A phenylalanine on one helix sits in the middle of this site, with another beside it and lysines to either side. The target is annotated as 30S ribosomal protein S23, from the Bacteroidota/Chlorobiota group, and the binder is an antibody Fv. All structures and binding outcomes here come from computation, not measurement.

Target: MFILKQKIGAFSKDYSLKDQIRRAAVSVLLNISEGFCRKTHKEFKQFLFFAHGSLGEIQSALYVALDQEYISQKIFKEIYEKCEEDSKKISGLIKSL

Starting design: VH: QVQLVQSGAEVKKPGSSVKVSCKASGGSISKYAVSWVRQAPGQGLEWMGWIVPEYDVTNYAQKFQGRVIITADESSNTAYMELNSLKSEDTAVYYCAKEPDRGGFFYSGSLSLEFAIWGQGTMVTVSS VL: DIVLTQTPLSLPVSLGDQASISCRSSQSVVNAYGQTLLHWYLQKPGQSPKLLIYKVSNRFSGVPDRFSGSGSGTDFTLKISRVEAEDLGVYFCSQVGQYYIVTFGAGTKLELK

Computed backbone of the complex, before any changes:
Amino acid sequence: MFILKQKIGAFSKDYSLKDQIRRAAVSVLLNISEGFCRKTHKEFKQFLFFAHGSLGEIQSALYVALDQEYISQKIFKEIYEKCEEDSKKISGLIKSL
Amino acid sequence: QVQLVQSGAEVKKPGSSVKVSCKASGGSISKYAVSWVRQAPGQGLEWMGWIVPEYDVTNYAQKFQGRVIITADESSNTAYMELNSLKSEDTAVYYCAKEPDRGGFFYSGSLSLEFAIWGQGTMVTVSS
Amino acid sequence: DIVLTQTPLSLPVSLGDQASISCRSSQSVVNAYGQTLLHWYLQKPGQSPKLLIYKVSNRFSGVPDRFSGSGSGTDFTLKISRVEAEDLGVYFCSQVGQYYIVTFGAGTKLELK
Repeated sequence: MFILKQKIGAFSKDYSLKDQIRRAAVSVLLNISEGFCRKTHKEFKQFLFFAHGSLGEIQSALYVALDQEYISQKIFKEIYEKCEEDSKKISGLIKSL
Repeated sequence: QVQLVQSGAEVKKPGSSVKVSCKASGGSISKYAVSWVRQAPGQGLEWMGWIVPEYDVTNYAQKFQGRVIITADESSNTAYMELNSLKSEDTAVYYCAKEPDRGGFFYSGSLSLEFAIWGQGTMVTVSS
Repeated sequence: DIVLTQTPLSLPVSLGDQASISCRSSQSVVNAYGQTLLHWYLQKPGQSPKLLIYKVSNRFSGVPDRFSGSGSGTDFTLKISRVEAEDLGVYFCSQVGQYYIVTFGAGTKLELK
């Protein structure tokens, strides 16, 4: 009884990682959208930089998910490379401003 | 290992400005945040702001918004902090500090802002 | 701004004592991504601060294992298992909030009885 309750609690912590990834993904979009609403290049760069930070957090969380075997290497690589591509686009835009 | 060396002590009059420099050696300042932290005599630490030089992105503590300008020159590997409209309560030691170099796995655009590397401090005295 | 309250403000010890320093935040310092960017520093007299612990519990390189950090949510603790003379000074906690805004605690002075 006691051991089963502890194992159930551990699974809920694992689902917490999924929620962290989702929040970071939403944060990328929110920061980009906020940046487009700003009137100055300085403010736009700030929000693009925050979006860039959120992409990095997704990538870090994906390593944890892969290490815990929550996702396959194939899924990890696919999502990670997409984040890398988006990160490079955001970096290029920041530097052009 | 990265080292940060700051410009020398300054004595300023109220209403003037000060610009403190922070030159890095042993590594580039470009990829990681450089922060400025001050400490009034006998007081605690007060964060002022950061810059990420590669992107020329800054953010400032609310208290200093409008009075502080943090800049960097990548070619000289030097960060600067300018504080305007000086008052006697701005008398403090001003430090630059930065995150450690993490071996370049990437840029994570996210900052953790643990200040592993500190300059020696620059005393700025504001008196009439 | 998130306020960090350190207690005690002064902690007198004898060498070899265990010391415990508290840092409590005015609101949760767990960010939207589940990270807790809470760090600890030691400032010895006449010196720049030095990083001890980052992200709640990780010892920075070269920091002796007699230092440990713990906590979650709003309550955090730095422990020194056996105080040595070189551990004397002022301890600060810091946190990194939304938009990477940093605040420090007021400090705890570890000093000899």

That central phenylalanine is F49. Binder residues are marked heavy or light and numbered sequentially along each chain; unmarked residues are the target's. The starting design is the first running best.

Q: Heavy F106 packs on Y80, heavy S108 grazes H52 and G56, and light Y99 lies against F47 and F50. True or false: heavy F106P/S108Y with light Y99R weakens predicted binding.

A: True. Heavy Y108 hydrogen-bonds to Q59, but heavy P106 finds no lasting contact and heavy S110 leaves G53 and E57. Light R99 keeps both phenylalanines while approaching the like-charged R38. No single substitution can be blamed.

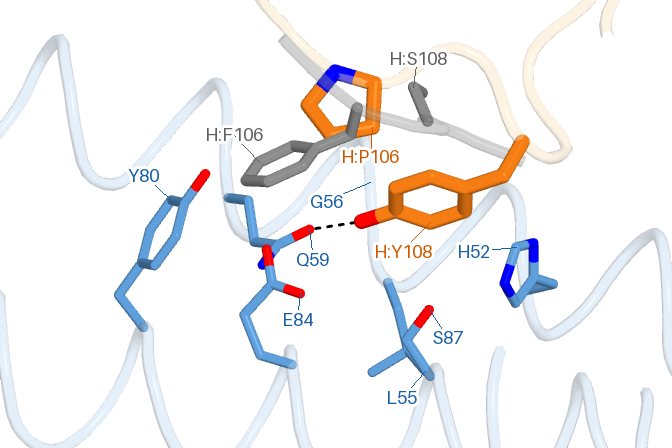
Heavy S108Y/F106P near G56, Q59 and Y80, with old side chains gray, new ones orange and target residues blue. Each close-up shows one of several predicted models, with close polar atoms joined by dashes; the text goes by what most predictions agree on, which may be fewer bonds.

Q: Heavy G109 brushes F49, H52 and G53, heavy S110 packs on G53 and E57, and light Y33 touches A24, S54 and E57, hydrogen-bonding to S54. Does heavy G109A/S110L with light Y33E weaken or strengthen predicted binding?

A: It weakens it. The heavy substitutions keep their contacts. Light E33 bonds to S27 but gives up A24 and S54, and its charge probably repels E57.

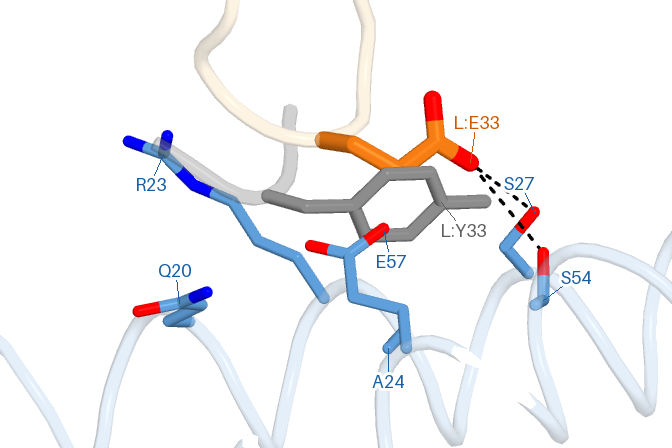
Light Y33E near A24, S27, S54 and E57.

Q: Heavy E54 forms a salt bridge with K95, heavy F105 rests on Y63, and heavy G109 skims the surface. Could you check whether heavy E54Y/F105W/G109Y gives the target a stronger predicted partner?

A: No, an equivalent one, so the running best stays. Heavy Y54 trades the salt bridge for a backbone hydrogen bond to K95, heavy W105 only grazes Y80, and heavy Y109 packs on H52. Gains and losses may cancel.

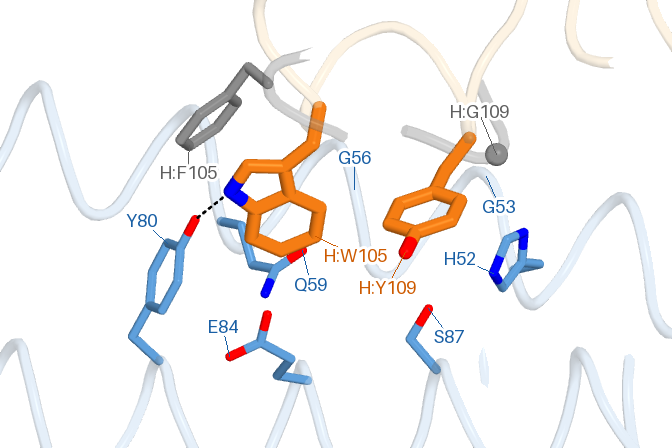
Heavy G109Y/F105W near H52, G53 and Y80.

Q: Heavy E54 pairs with K95, and heavy T58 makes a backbone hydrogen bond to Q46. True or false: heavy E54W/T58I makes a weaker binder in the model.

A: True, much weaker. Heavy I58 keeps its bond, and heavy W54 meets K95 much as tyrosine did. The salt bridge goes, but the previous mutant tolerated that, so the contacts leave this drop unexplained.

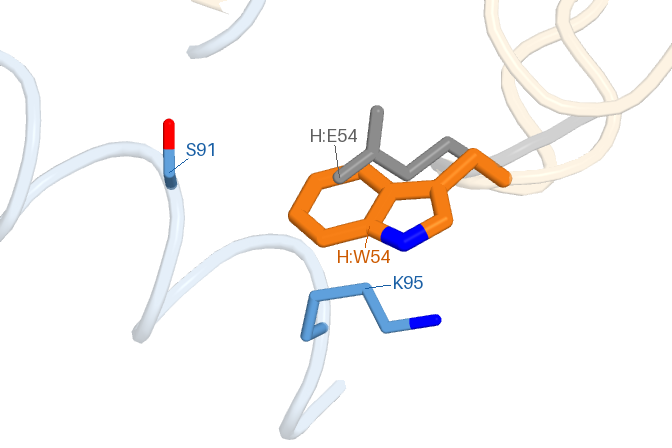
Heavy E54W beside S91 and K95.

Q: Heavy V52 packs on F49, and light Y33 covers A24, S54 and E57. Does heavy V52N with light Y33R weaken or strengthen expected binding?

A: It weakens it sharply, and the model cannot place the binder reliably. Polar asparagine may suit F49 poorly, or arginine may clash in charge with nearby R23, but these are guesses.

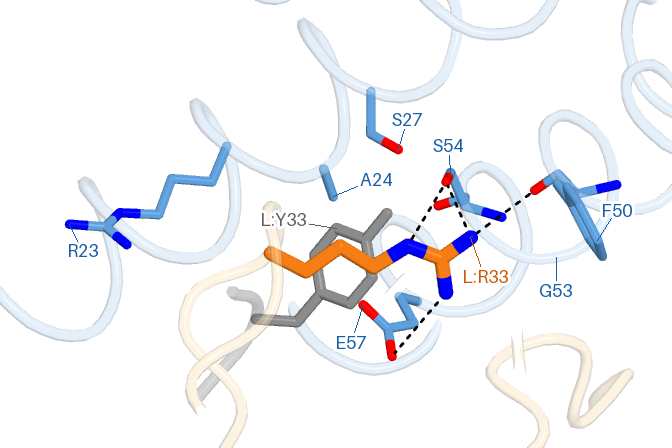
Light Y33R near R23, A24, S54 and E57.

Q: Heavy Y107 leans on H52, and light Y100 on F49 and F50. Would heavy Y107I with light Y100I give the target a stronger predicted partner?

A: No, a far weaker one. Heavy I107 touches G56 instead, light I100 keeps only F50, and heavy D56 loses its salt bridge to K45. Branched side chains may cover these target rings less well than flat tyrosines do.

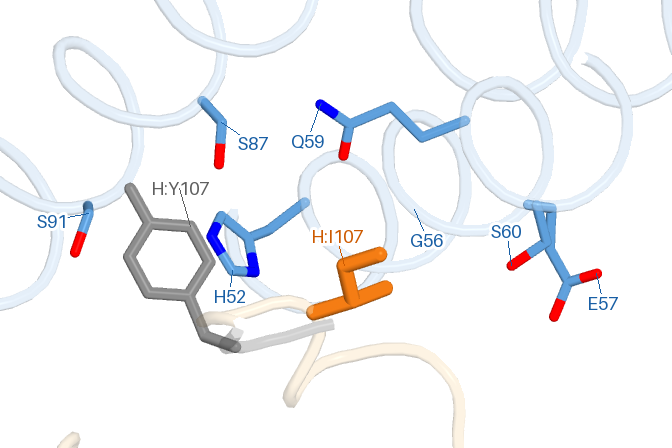
Heavy Y107I near H52 and G56.

Q: Heavy S110 sits against G53 and E57, and light Y33 bonds to S54. True or false: heavy S110D with light Y33Q lowers predicted affinity.

A: True. Heavy D110 has no stable contact, perhaps repelled by E57. Light Q33 retains only E57, leaving A24 and S54.

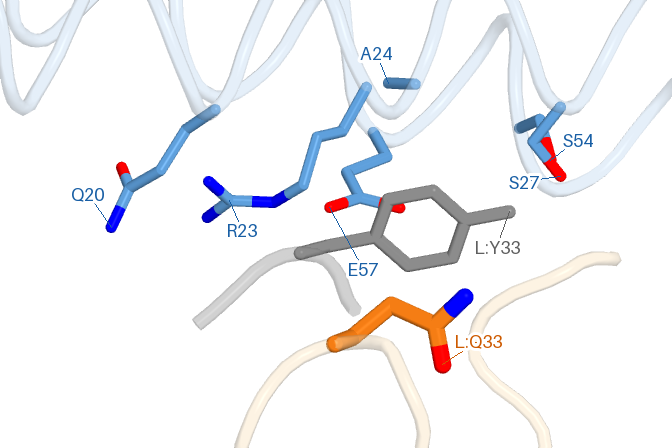
Light Y33Q near A24, S54 and E57.

Q: Heavy E54 holds K95, and heavy F106 touches Y80. Does heavy E54P/F106M weaken or strengthen modelled binding?

A: It weakens it greatly, leaving no trustworthy pose to inspect. Proline restricts the backbone and might distort CDR-H2, though the methionine could also contribute.

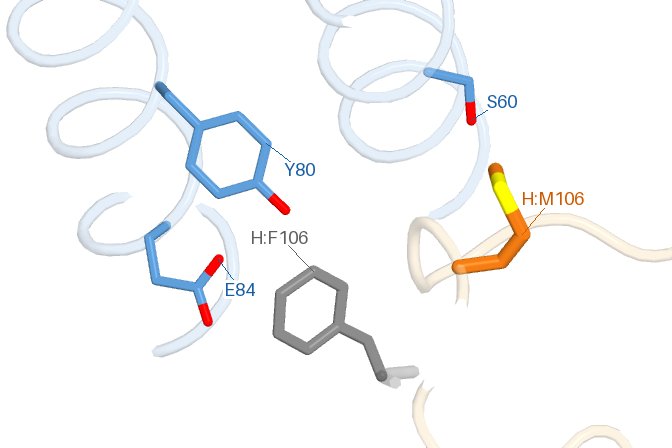
Heavy F106M, overlaid on the earlier design's pose, near S60, Y80 and E84.

Q: Heavy F105 packs on Y63, light A32 grazes R23, and light Y33 spans A24, S54 and E57. Could you check whether heavy F105P with light A32L/Y33L makes a stronger predicted partner?

A: Yes, a stronger one, and it becomes the running best. Light L32 reaches L30, and light L33 keeps the tyrosine's packing without its hydrogen bond. Heavy P105 makes no steady contact, and heavy W50 shifts from F49 to F50. Nonpolar packing by CDR-L1 is a plausible reason, consistent with the weaker mutants carrying polar replacements there.

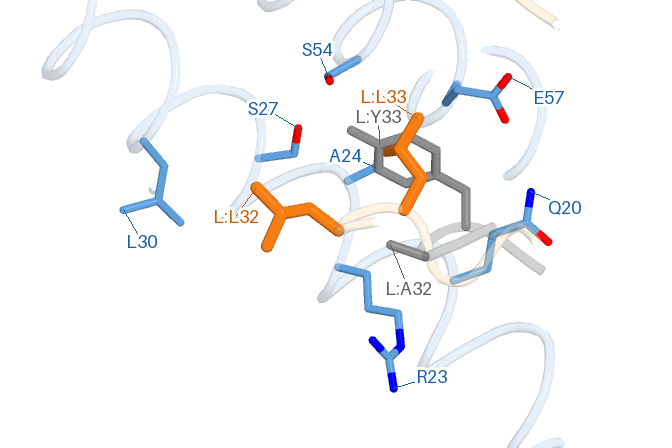
Light A32L/Y33L near A24, L30, S54 and E57.

Q: Heavy S112 has no lasting target contact, and light Y99 now packs only on F47. True or false: heavy S112R with light Y99R weakens predicted binding.

A: False, it strengthens it, and both substitutions carry forward. Heavy R112 stays off the target. Light R99 packs on F47 and F50, hydrogen-bonds to Q46 and forms a salt bridge with E43. Those polar bonds, absent when the first mutant carried this arginine, may offset the nearby R38.

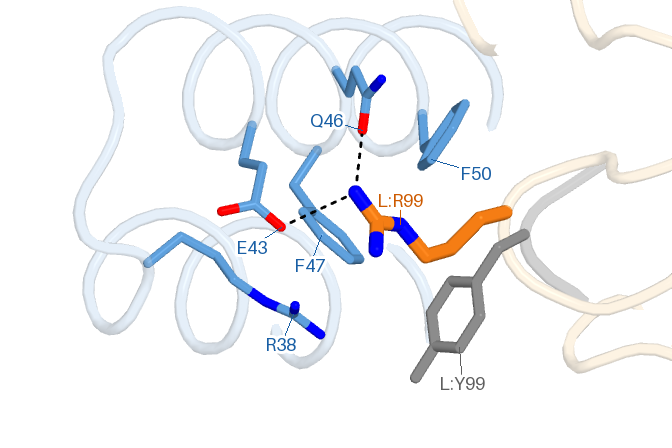
Light Y99R among R38, E43, Q46, F47 and F50.

Q: Heavy W50 touches F50, heavy Y55 nests among F49, S91, I94 and K95, and heavy V57 packs on K45, Q46 and F49. Does heavy W50Y/Y55D/V57M weaken or strengthen computed binding?

A: It weakens it severely. Heavy M57 keeps its contacts, but heavy Y50 only brushes F50, heavy D55 retains just F49, and the K95 salt bridge disappears. A short, charged side chain probably fills this largely hydrophobic niche poorly.

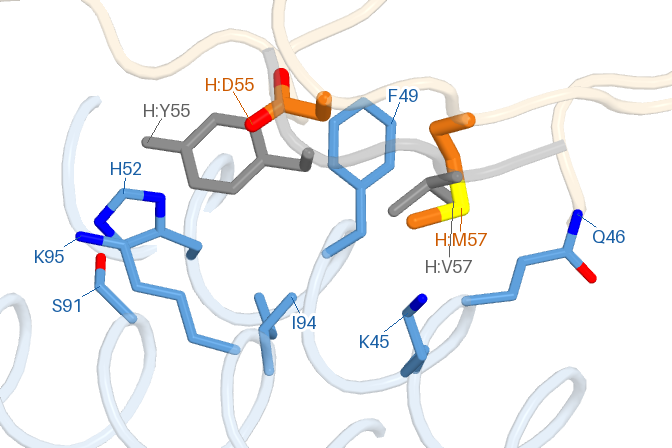
Heavy Y55D/V57M near K45, F49, I94 and K95.

Q: Heavy Y55 fills that niche, heavy D56 makes a backbone hydrogen bond to K45, and heavy F106 now rests on Y63. Would heavy Y55M/D56W/F106L be a stronger partner in the model?

A: No, a weaker one. Heavy W56 and heavy L106 preserve their contacts. Heavy M55 packs on F49, H52 and I94 but misses S91 and K95, and the K95 salt bridge again goes. The tyrosine may help hold this loop in position.

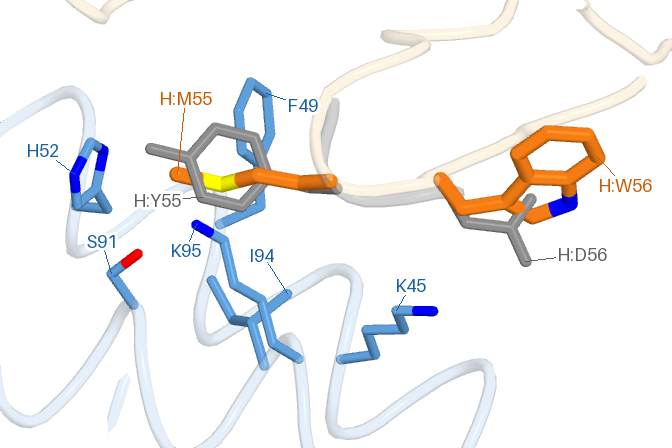
Heavy Y55M/D56W near K45, F49, H52 and I94.

Q: Heavy S108 now packs on G56 and E57 and hydrogen-bonds to E57, while light G34 grazes R23. True or false: heavy S108A with light G34P reduces expected affinity.

A: True. Light P34 packs on R23, but heavy A108 loses touch with the target. The missing hydroxyl may matter, as may proline's constraint on CDR-L1.

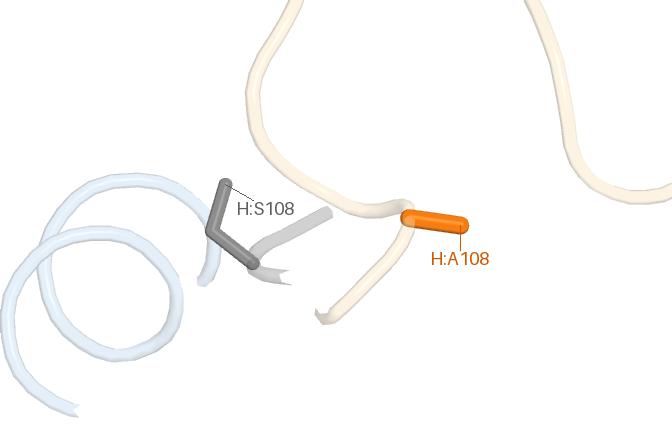
Heavy S108A, with the old binder overlaid on the new pose and no target residue close enough to draw.

Q: Heavy A33 makes no stable contact, and heavy F106 packs on Y63. Does heavy A33P/F106P weaken or strengthen predicted binding?

A: It strengthens it, giving a new running best. Heavy P33 stays off the target, while heavy P106 settles against G56, Q59, S60 and Y63. Heavy P105 reaches Y63, and heavy S110 gains backbone hydrogen bonds with G53 and E57. Heavy F106P found no such seat in the first mutant, so it may depend on context, perhaps the neighbouring proline shaping CDR-H3.

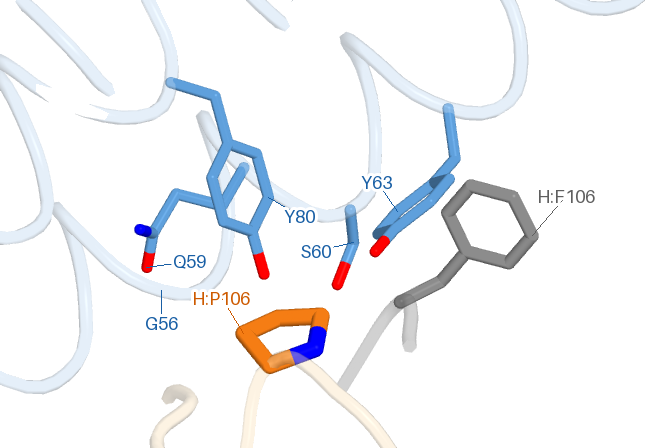
Heavy F106P, with the old binder overlaid on the new pose, near G56, Q59, S60 and Y63.

Q: Heavy N59 grazes Q46, and heavy S108 now only skims H52, G56, Q59 and S87. Could you check whether heavy N59Y/S108N offers a stronger predicted partner?

A: No, a weaker one. Heavy Y59 packs on Q46 and F50, and heavy N108 on H52, but light R99 loses its bonds to E43 and Q46. The new tyrosine may crowd it out.

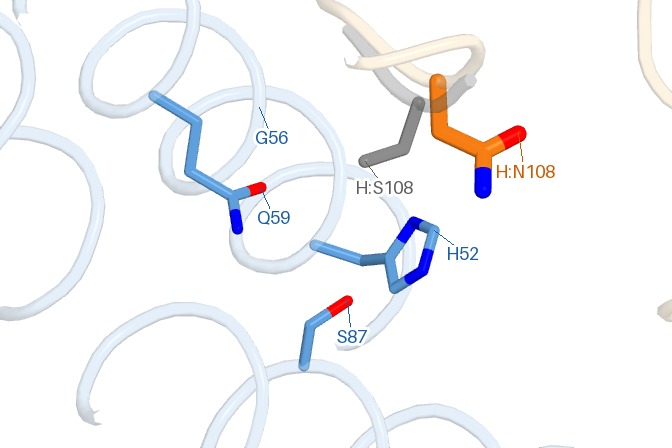
Heavy S108N near H52, G56, Q59 and S87.

The best design overall carries heavy A33P/F105P/F106P/S112R and light A32L/Y33L/Y99R. It is predicted to bind far better than the start, with a confidently modelled interface.

Final design: VH: QVQLVQSGAEVKKPGSSVKVSCKASGGSISKYPVSWVRQAPGQGLEWMGWIVPEYDVTNYAQKFQGRVIITADESSNTAYMELNSLKSEDTAVYYCAKEPDRGGPPYSGSLRLEFAIWGQGTMVTVSS VL: DIVLTQTPLSLPVSLGDQASISCRSSQSVVNLLGQTLLHWYLQKPGQSPKLLIYKVSNRFSGVPDRFSGSGSGTDFTLKISRVEAEDLGVYFCSQVGQRYIVTFGAGTKLELK

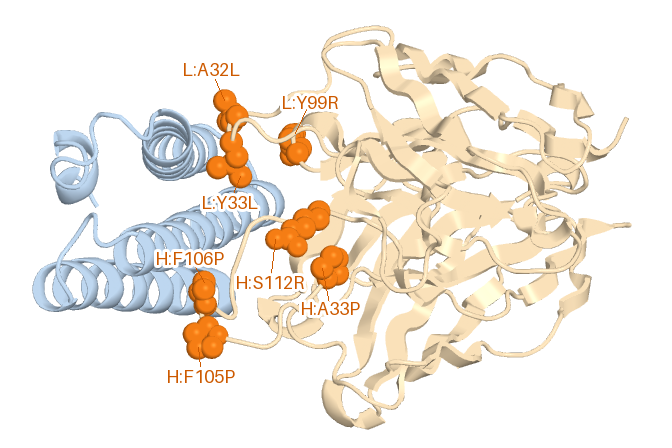
The whole final complex, with the target pale blue, the binder pale orange and side chains that differ from the start as orange spheres.

Substitutions always came in groups, so preferences at single positions are inferences. The predictions favor hydrophobic cover for F49, from heavy V52, Y55, V57 and L111, and aromatic rings against F50, from heavy W50 and light Y100. They favor tyrosine at heavy 55, reaching S91 and I94, beside a glutamate at heavy 54 for K95. Around these, they favor leucines at light 32 and 33 for L30 and A24, arginine at light 99 where it can reach E43 and Q46, prolines at heavy 105 and 106 against Y63, and serine at heavy 110 near G53 and E57.

The predictions disfavor acidic side chains facing E57, polar replacements at light 33, exchanging the tyrosines at heavy 55, heavy 107 or light 100, and added bulk that costs light R99 its polar partners.